Scientist: The target is an ADF-H domain-containing protein from Spermatophyta.

Target sequence: MANAASGMAVDDECKLRFLELKAKRTHRFIIYKIDEKKKMVVVEKVGEPVLNYDDFAATLPANECRYAIFDYDFVTEENCQKSKIFFIAWSPDTARVRSKMIYASSKERFKRELDGIQVELQATDSAEVGLDVIQGRAN

Starting binder sequence: MDYGAIKRDVLVLMEPVHKLYQTMIRHGMAETRIMVLLIPLFKALLKLLDDLENGRYGNVAERLRDGWRRYRIIKRLAEEEIARQ

Structure prediction before any mutation:
């Protein structure tokens, strides 16, 4: 149980967009942001299925934290189509330390709203969310 | 008492506490007892910072000293755990 001053609520839209992504594959990615004034995690952006990994990576701000869901589609060496749902905790070194702590301490509560995450990444720069990292963790 | 100075010192402590969290993640130790200790410290420091920003100054110097004490203990435990890997 989080204490009241540091607890972050979860806007209903966060779960709704995730369920759409999971059940219907209608979104390539979802970007979530903590609204510190409202003490609430909210949806910031939803990426259309036509968008790719580079489009997703470009949405991550260089100096601010975010949570993200990315629906990674790939083909195995056996020519099987597979997908994995990644949860990404984006926490760049240049972000304010208060923000980094808020995101770190809110993460597990938020993840409980998103049933079906298959891989989790913690990333501090673009190299740590590089396509090679995504591919390596998909196995 | 200089509450501005205490607030700045809270921010100073928050940096190494967060770096320790990142270090634990990078060593694959997200599910250890160290994390059970770190997250409440995060919440305590965030609460202290919020209280200072809103004029709630109860025991703020003691809370800051407690934060440093907890950090030093957790850091030592984390270093020992990493050394065992």

All structures and binding outcomes here are computed predictions, not assay measurements.

What does p.Phe42Ile do in the binder's second helix, where phenylalanine rests against the target's Met101, Ala104 and Ser105?

Colleague: It is predicted to boost binding, and this mutant becomes the running best. Isoleucine keeps target Met101 and Ser105 but gives up Ala104, while binder Leu45 gains contact with Met101. The smaller side chain may let its neighbour settle against that methionine.

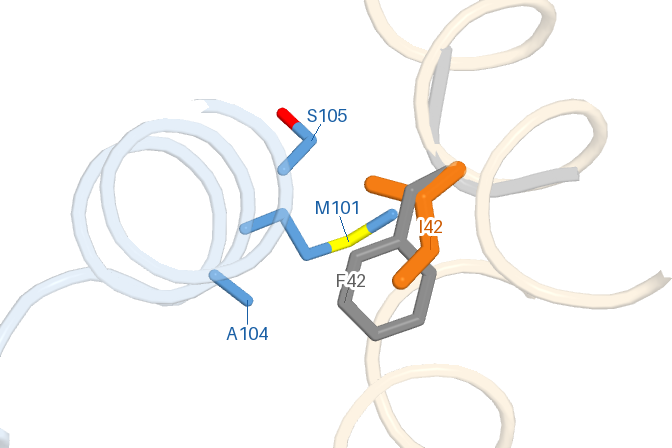
The p.Phe42Ile substitution, with the old side chain gray, the new one orange, and target Met101, Ala104 and Ser105 blue. Each close-up shows one of several predicted models, with close polar atoms joined by dashes; only those that persist from model to model count as bonds in the text.

Scientist: One turn along, binder Leu46 lies against target Met101 and Ile102. How does p.Leu46Val compare?

Colleague: Predicted binding is about the same, so leucine stays. Valine reaches both partners, although binder Met14 loses touch with target Arg98. A shorter hydrophobic side chain seems sufficient here.

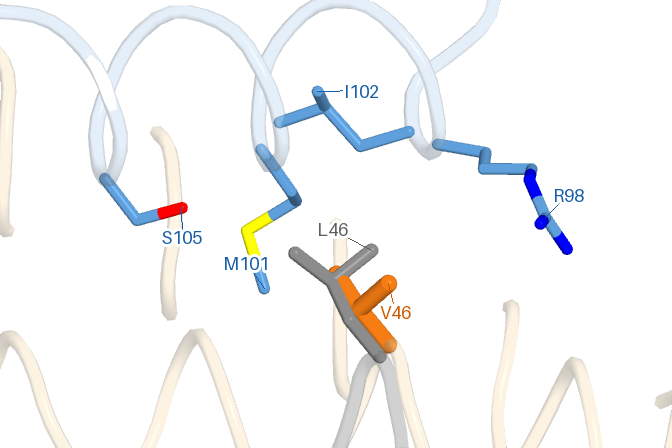
The p.Leu46Val substitution beside target Arg98, Met101, Ile102 and Ser105.

Scientist: And p.Lys43Ile, replacing a second-helix lysine that leans on target Ser105?

Colleague: It makes no appreciable difference to predicted binding and is not kept. Isoleucine meets target Ser6 instead, perhaps trading one modest contact for another.

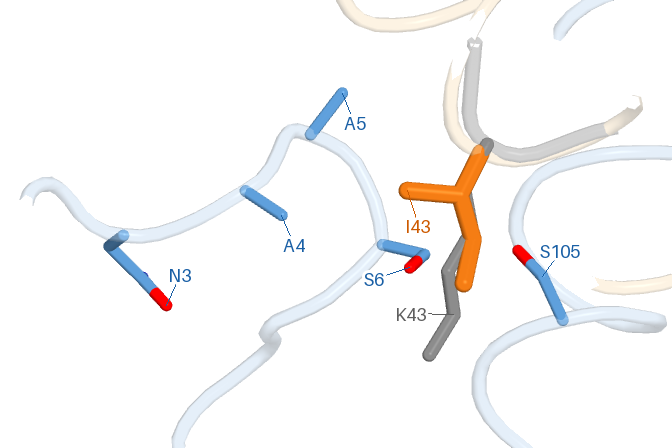
The p.Lys43Ile substitution with target Ala5, Ser6 and Ser105.

Scientist: What about p.Lys43His with p.Leu46Tyr? The lysine touches target Ser105, and the leucine target Met101 and Ile102.

Colleague: The pair is predicted to diminish binding sharply and is dropped. The mutant cannot be placed reliably on the target, so its contacts are unknown. A bulky, polar-tipped tyrosine may not fit where leucine and valine do, but the histidine could also contribute.

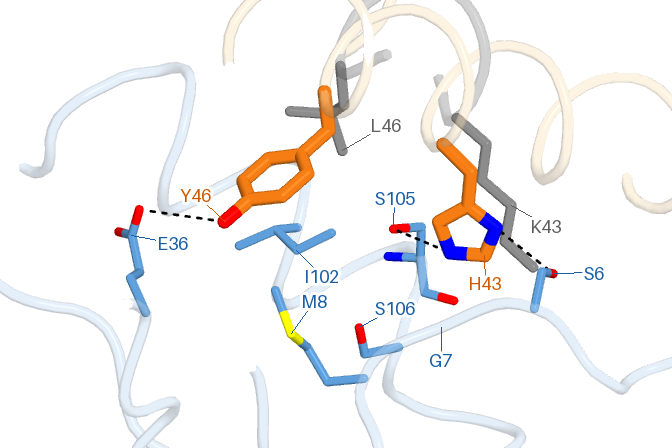
The p.Lys43His and p.Leu46Tyr substitutions with target Ser6, Ile102, Ser105 and Ser106.

Scientist: Binder Glu31, in a loop, sits near target Glu108, and binder Ile39, in the second helix, touches target Ser105. What happens with p.Glu31Tyr and p.Ile39Met?

Colleague: Together they are predicted to boost binding, and both join Ile42 in the running best. Tyr31 lies against target Glu108 and hydrogen-bonds to it and to target Lys111. Met39 keeps the serine contact, while binder Met14 loses target Arg98. Replacing repulsion between two negative charges with hydrogen bonds is a plausible reason, though neither substitution is assessed alone.

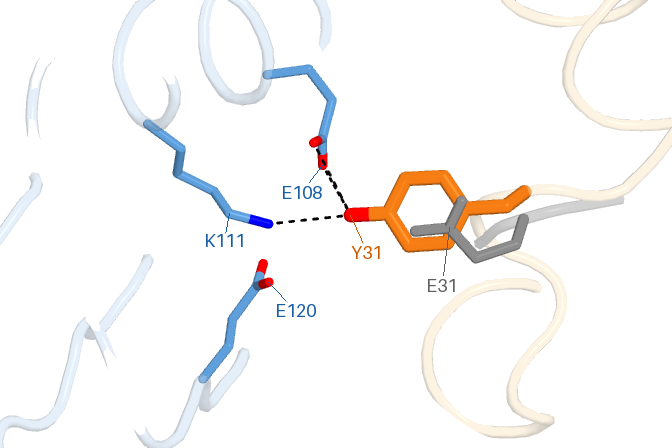
The p.Glu31Tyr substitution near target Glu108, Lys111 and Glu120.

Scientist: In the binder's first helix, Gln22 only grazes target Ser91, Asp93, Gln122 and Thr124, while Ile25 rests on that same Gln122. How do p.Gln22Asn and p.Ile25Met fare?

Colleague: Binding is predicted to hold level, and neither is kept. Asn22 forms a hydrogen bond to target Gln122, and Met25 preserves the packing there. The new bond may only repay the cost of taking polar groups out of water.

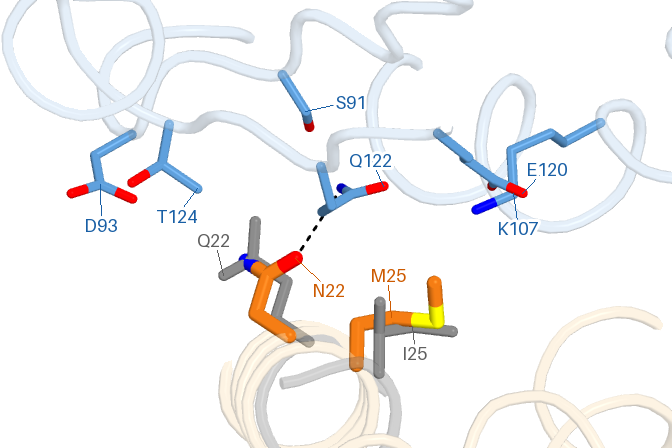
The p.Gln22Asn and p.Ile25Met substitutions with target Ser91, Asp93, Gln122 and Thr124.

Scientist: Glu53, in the binder's second helix, forms a salt bridge with target Arg98. What comes of p.Glu53Ile?

Colleague: Predicted binding hardly moves, so glutamate remains. Isoleucine makes no lasting target contact. Elsewhere, binder Met14 regains target Arg98 and binder Val17 loses target Met101. The salt bridge may be worth little overall, as is common where water competes for the charges.

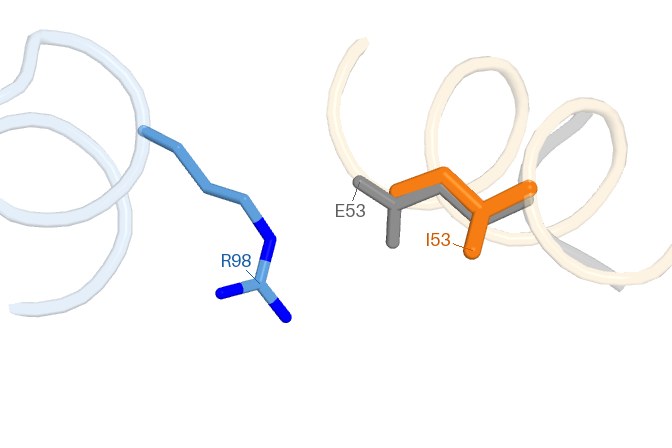
The p.Glu53Ile substitution with target Arg98.

Scientist: Consider p.Glu15Leu with p.Leu46Met. The first-helix glutamate touches target Val97, and the leucine target Met101 and Ile102.

Colleague: This mutant is predicted to diminish binding and is set aside. Leu15 still meets target Val97, and Met46 keeps both partners while adding target Ser105. Those contacts do not explain the decline or show which substitution causes it.

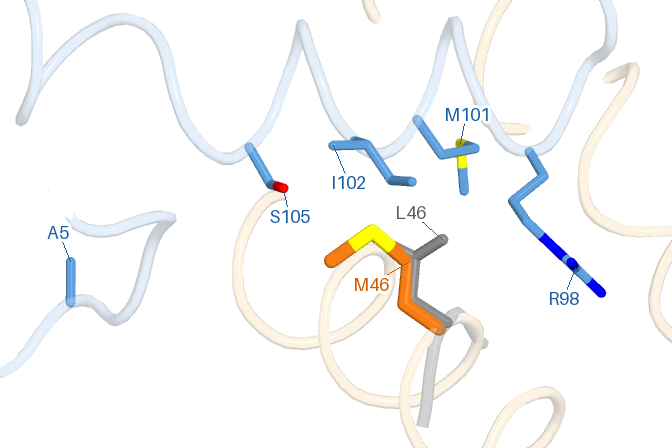
The p.Leu46Met substitution among target Arg98, Met101, Ile102 and Ser105.

Scientist: In the running best, binder Met39 touches target Ser105, and binder Ile42 now touches just target Met101. What of p.Met39Tyr with p.Ile42Met?

Colleague: Predicted binding is comparable, so the running best stands. Tyr39 keeps the serine, and Met42 spans target Met101, Ala104 and Ser105. Binder Met14 picks up target Arg98, but binder Leu45 loses target Met101, so gains and losses may cancel. As with phenylalanine, a longer residue at 42 may keep Leu45 away.

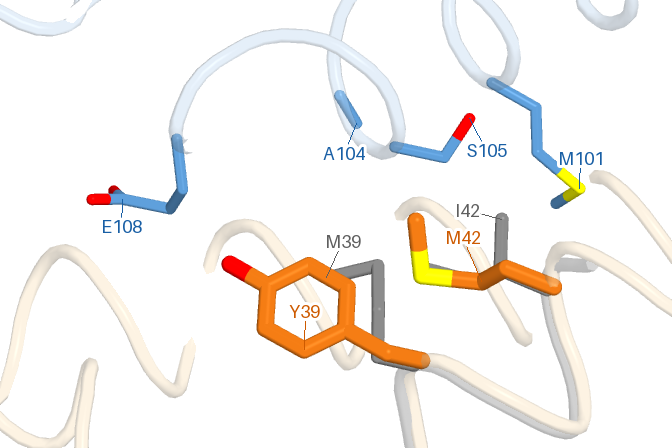
The p.Ile42Met and p.Met39Tyr substitutions with target Met101, Ala104, Ser105 and Glu108.

Scientist: On the first helix, binder Met14 covers target Val97 and Met101, while binder Tyr21 rests on target Ala104 and hydrogen-bonds to Lys107. What follows from p.Met14Tyr and p.Tyr21Gly?

Colleague: They are predicted to diminish binding greatly, and neither goes forward. No dependable bound arrangement emerges. Glycine removes the ring and hydroxyl and tends to destabilize helices, while a rigid tyrosine at 14 could crowd the target. Either or both might be responsible.

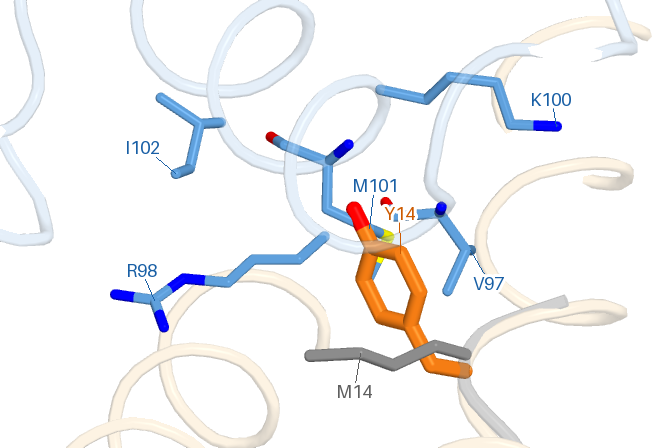
The p.Met14Tyr substitution laid onto the earlier design's pose, with target Val97, Arg98 and Met101.

Scientist: How about p.Tyr21Trp with p.Ile25His? The tyrosine engages target Ala104 and Lys107, and the isoleucine target Gln122.

Colleague: The combination is predicted to diminish binding, so it is not adopted. Trp21 contacts target Ala104 and Gln122 but lacks the hydrogen bond to Lys107. His25 takes over that bond and leaves Gln122. The same partners remain engaged, so perhaps the original pair meets them with better geometry.

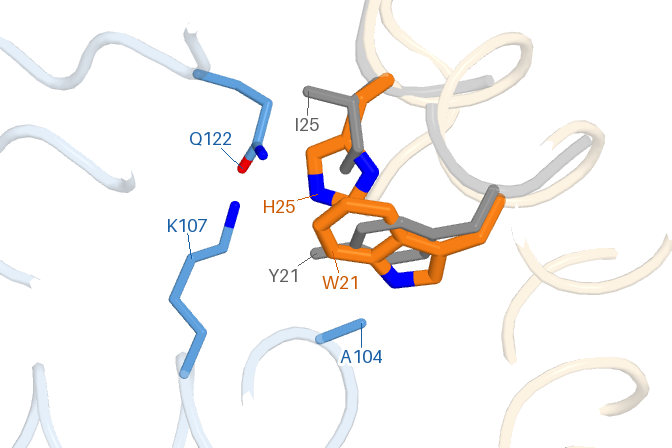
The p.Tyr21Trp and p.Ile25His substitutions beside target Ala104, Lys107 and Gln122.

Scientist: Take p.Gln22Ile with p.Leu37Met. The glutamine skims the target around Gln122 and Thr124, and the second-helix leucine has no stable target contact.

Colleague: This pair is predicted to boost binding, and both enter the running best. Ile22 settles against target Gln122, in a strand, and Thr124, in a loop, while Met37 still has no regular partner. Firmer packing on the carbon atoms of those polar residues is a likely reason, though an indirect effect of Met37 cannot be excluded.

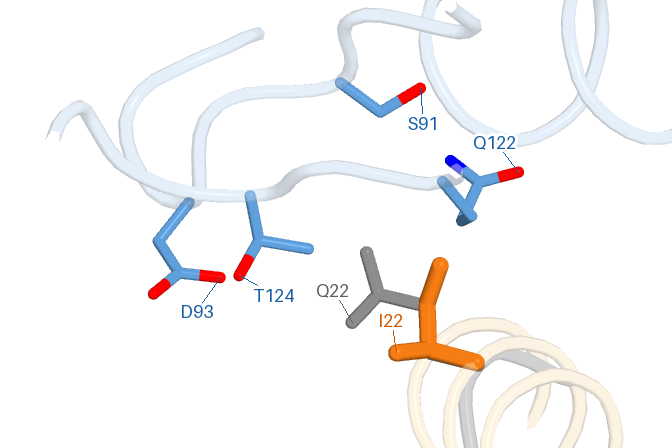
The p.Gln22Ile substitution with target Ser91, Asp93, Gln122 and Thr124.

Scientist: Lys47, in the binder's second helix, makes no consistent target contact. What does p.Lys47Ala do?

Colleague: It leaves predicted binding essentially unchanged, and lysine stays. Alanine does not engage the target either, which suggests this position lies outside the interface.

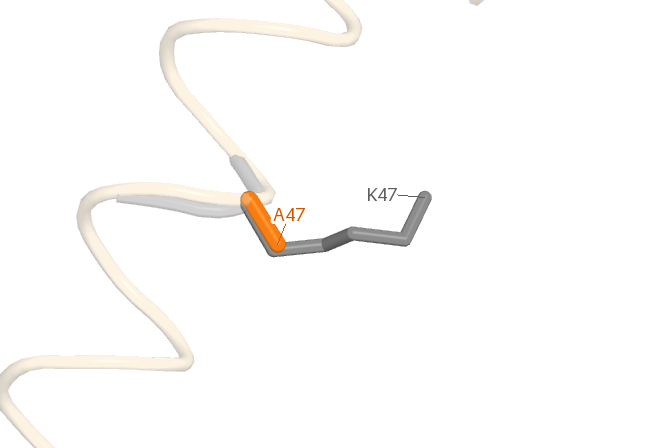
The p.Lys47Ala substitution, with no target residue close enough to be drawn.

Scientist: And p.Met14Val with p.Glu15Tyr? Both original residues touch target Val97, and the methionine also reaches target Met101.

Colleague: These are predicted to diminish binding and are left out. Val14 and Tyr15 keep the same partners, so the contacts offer no clear explanation. Valine might fill the space less fully or suit the helix less well, but its effect cannot be separated from the tyrosine's.

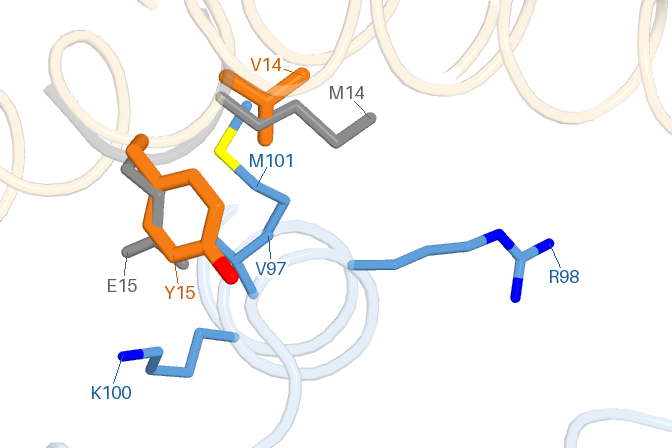
The p.Met14Val and p.Glu15Tyr substitutions with target Val97, Arg98, Lys100 and Met101.

Scientist: Arg26, in the binder's first helix, hydrogen-bonds to target Thr124 and forms a salt bridge with target Glu128. How does p.Arg26Met fare?

Colleague: Little changes in predicted binding, so arginine is retained. Methionine gives up both polar interactions and lies against target Gln122, which may compensate.

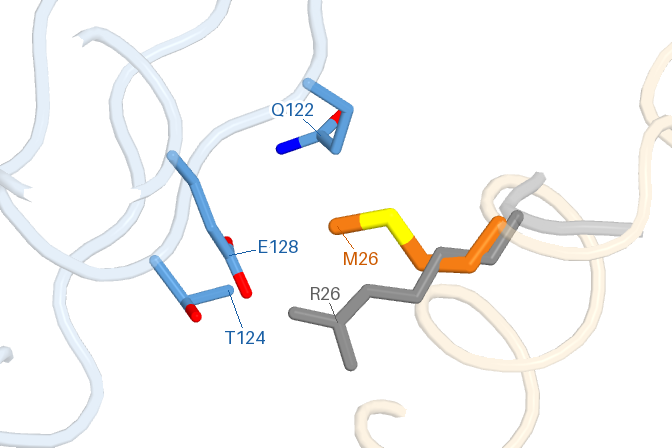
The p.Arg26Met substitution near target Gln122, Thr124 and Glu128.

Scientist: On the second helix, binder Lys43 meets target Ser105 and binder Leu45 meets target Met101. What about p.Lys43Thr with p.Leu45His?

Colleague: The mutant is predicted to diminish binding and is discarded. Thr43 hydrogen-bonds to target Ser6, but His45 only brushes target Met101. Since position 43 tolerates isoleucine, lost hydrophobic cover on the methionine seems the likelier cause, though threonine may play a part.

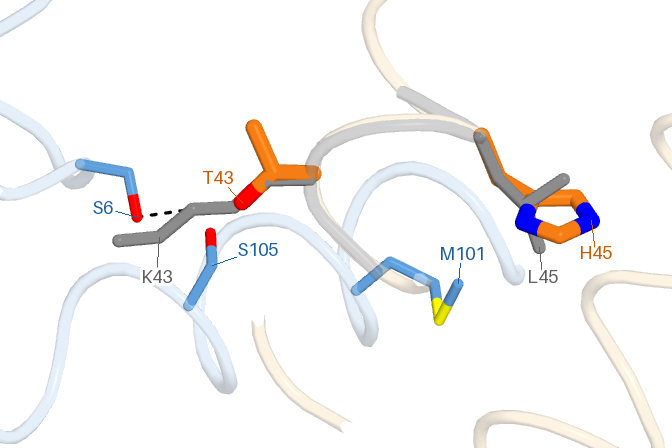
The p.Lys43Thr and p.Leu45His substitutions with target Ser6, Met101 and Ser105.

Scientist: Binder Glu15 rests on target Val97, and binder Leu49, in the second helix, lies along target Arg98. What do p.Glu15Asp and p.Leu49Arg give?

Colleague: They are predicted to diminish binding, so the running best holds. Both new residues scarcely reach those partners. Binder Val17 also loses target Met101, and binder Glu53 loses its salt bridge to Arg98. Aspartate may be too short, and the new arginine may repel the target's.

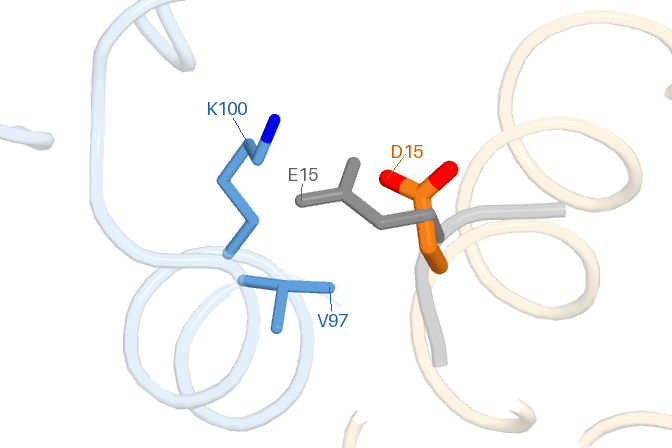
The p.Glu15Asp substitution beside target Val97 and Lys100.

Scientist: What of p.Leu11Val with p.Leu49His? Leu11, in the first helix, makes only glancing contact with target Val97, and Leu49 sits against target Arg98.

Colleague: Binding is predicted to stay much the same, and neither is kept. Val11 remains marginal, while His49 maintains the contact with target Arg98. That arginine loses its bridge to binder Glu53 but gains binder Met14, possibly an even exchange.

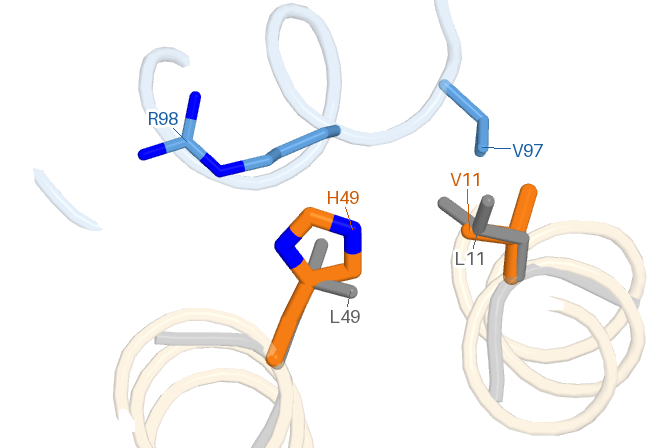
The p.Leu49His and p.Leu11Val substitutions with target Val97 and Arg98.

Scientist: And p.Leu49Asp alone, replacing the same leucine against target Arg98?

Colleague: No real shift in binding is predicted, so leucine remains. Asp49 forms a salt bridge with target Arg98 as binder Glu53 loses its own. One bridge apparently just replaces the other.

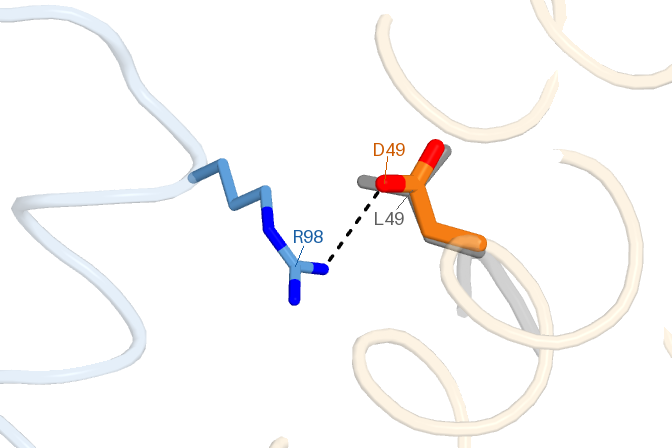
The p.Leu49Asp substitution with target Arg98.

Scientist: Which design is best overall?

Colleague: The one carrying p.Gln22Ile, p.Glu31Tyr, p.Leu37Met, p.Ile39Met and p.Phe42Ile. Together they are predicted to boost binding greatly over the start, and the interface is modelled with confidence.

Final binder sequence: MDYGAIKRDVLVLMEPVHKLYITMIRHGMAYTRIMVMLMPLIKALLKLLDDLENGRYGNVAERLRDGWRRYRIIKRLAEEEIARQ

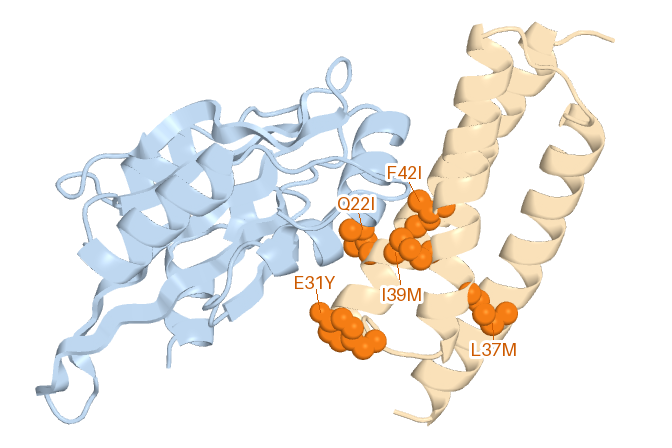
The whole final complex, with the target pale blue, the binder pale orange and the side chains that differ from the start as orange spheres.

Scientist: So what does this target want from a binder?

Colleague: The predictions favor nonaromatic hydrophobic side chains around the target's helical Met101, supplied by binder Met14, Val17, Ile42, Leu45 and Leu46. Fit seems to matter more than bulk, since isoleucine outranks phenylalanine at 42 and valine matches leucine at 46. Around this core, binder Glu15 meets target Val97, binder His18 meets target Lys100, and binder Met39 and Lys43 meet target Ser105.

Farther along, they favor side chains that both pack and hydrogen-bond: binder Tyr21 at target Ala104 and Lys107, and an uncharged binder Tyr31 at target Glu108 and Lys111. Isoleucines at binder positions 22 and 25 cover target Gln122, with the former also reaching Thr124. The support for these choices comes from paired substitutions. The salt bridges from binder Arg26 and Glu53 each appear dispensable, and position 47 seems to matter little.

The predictions argue against a like charge facing target Glu108 or Arg98, tyrosine at binder position 14 or 46, a polar residue at 45, and loss of Tyr21. Every mutant replacing binder Met14 or Glu15 also ranks lower. These warnings likewise rest on paired substitutions, so they mark risks without settling which residue is responsible.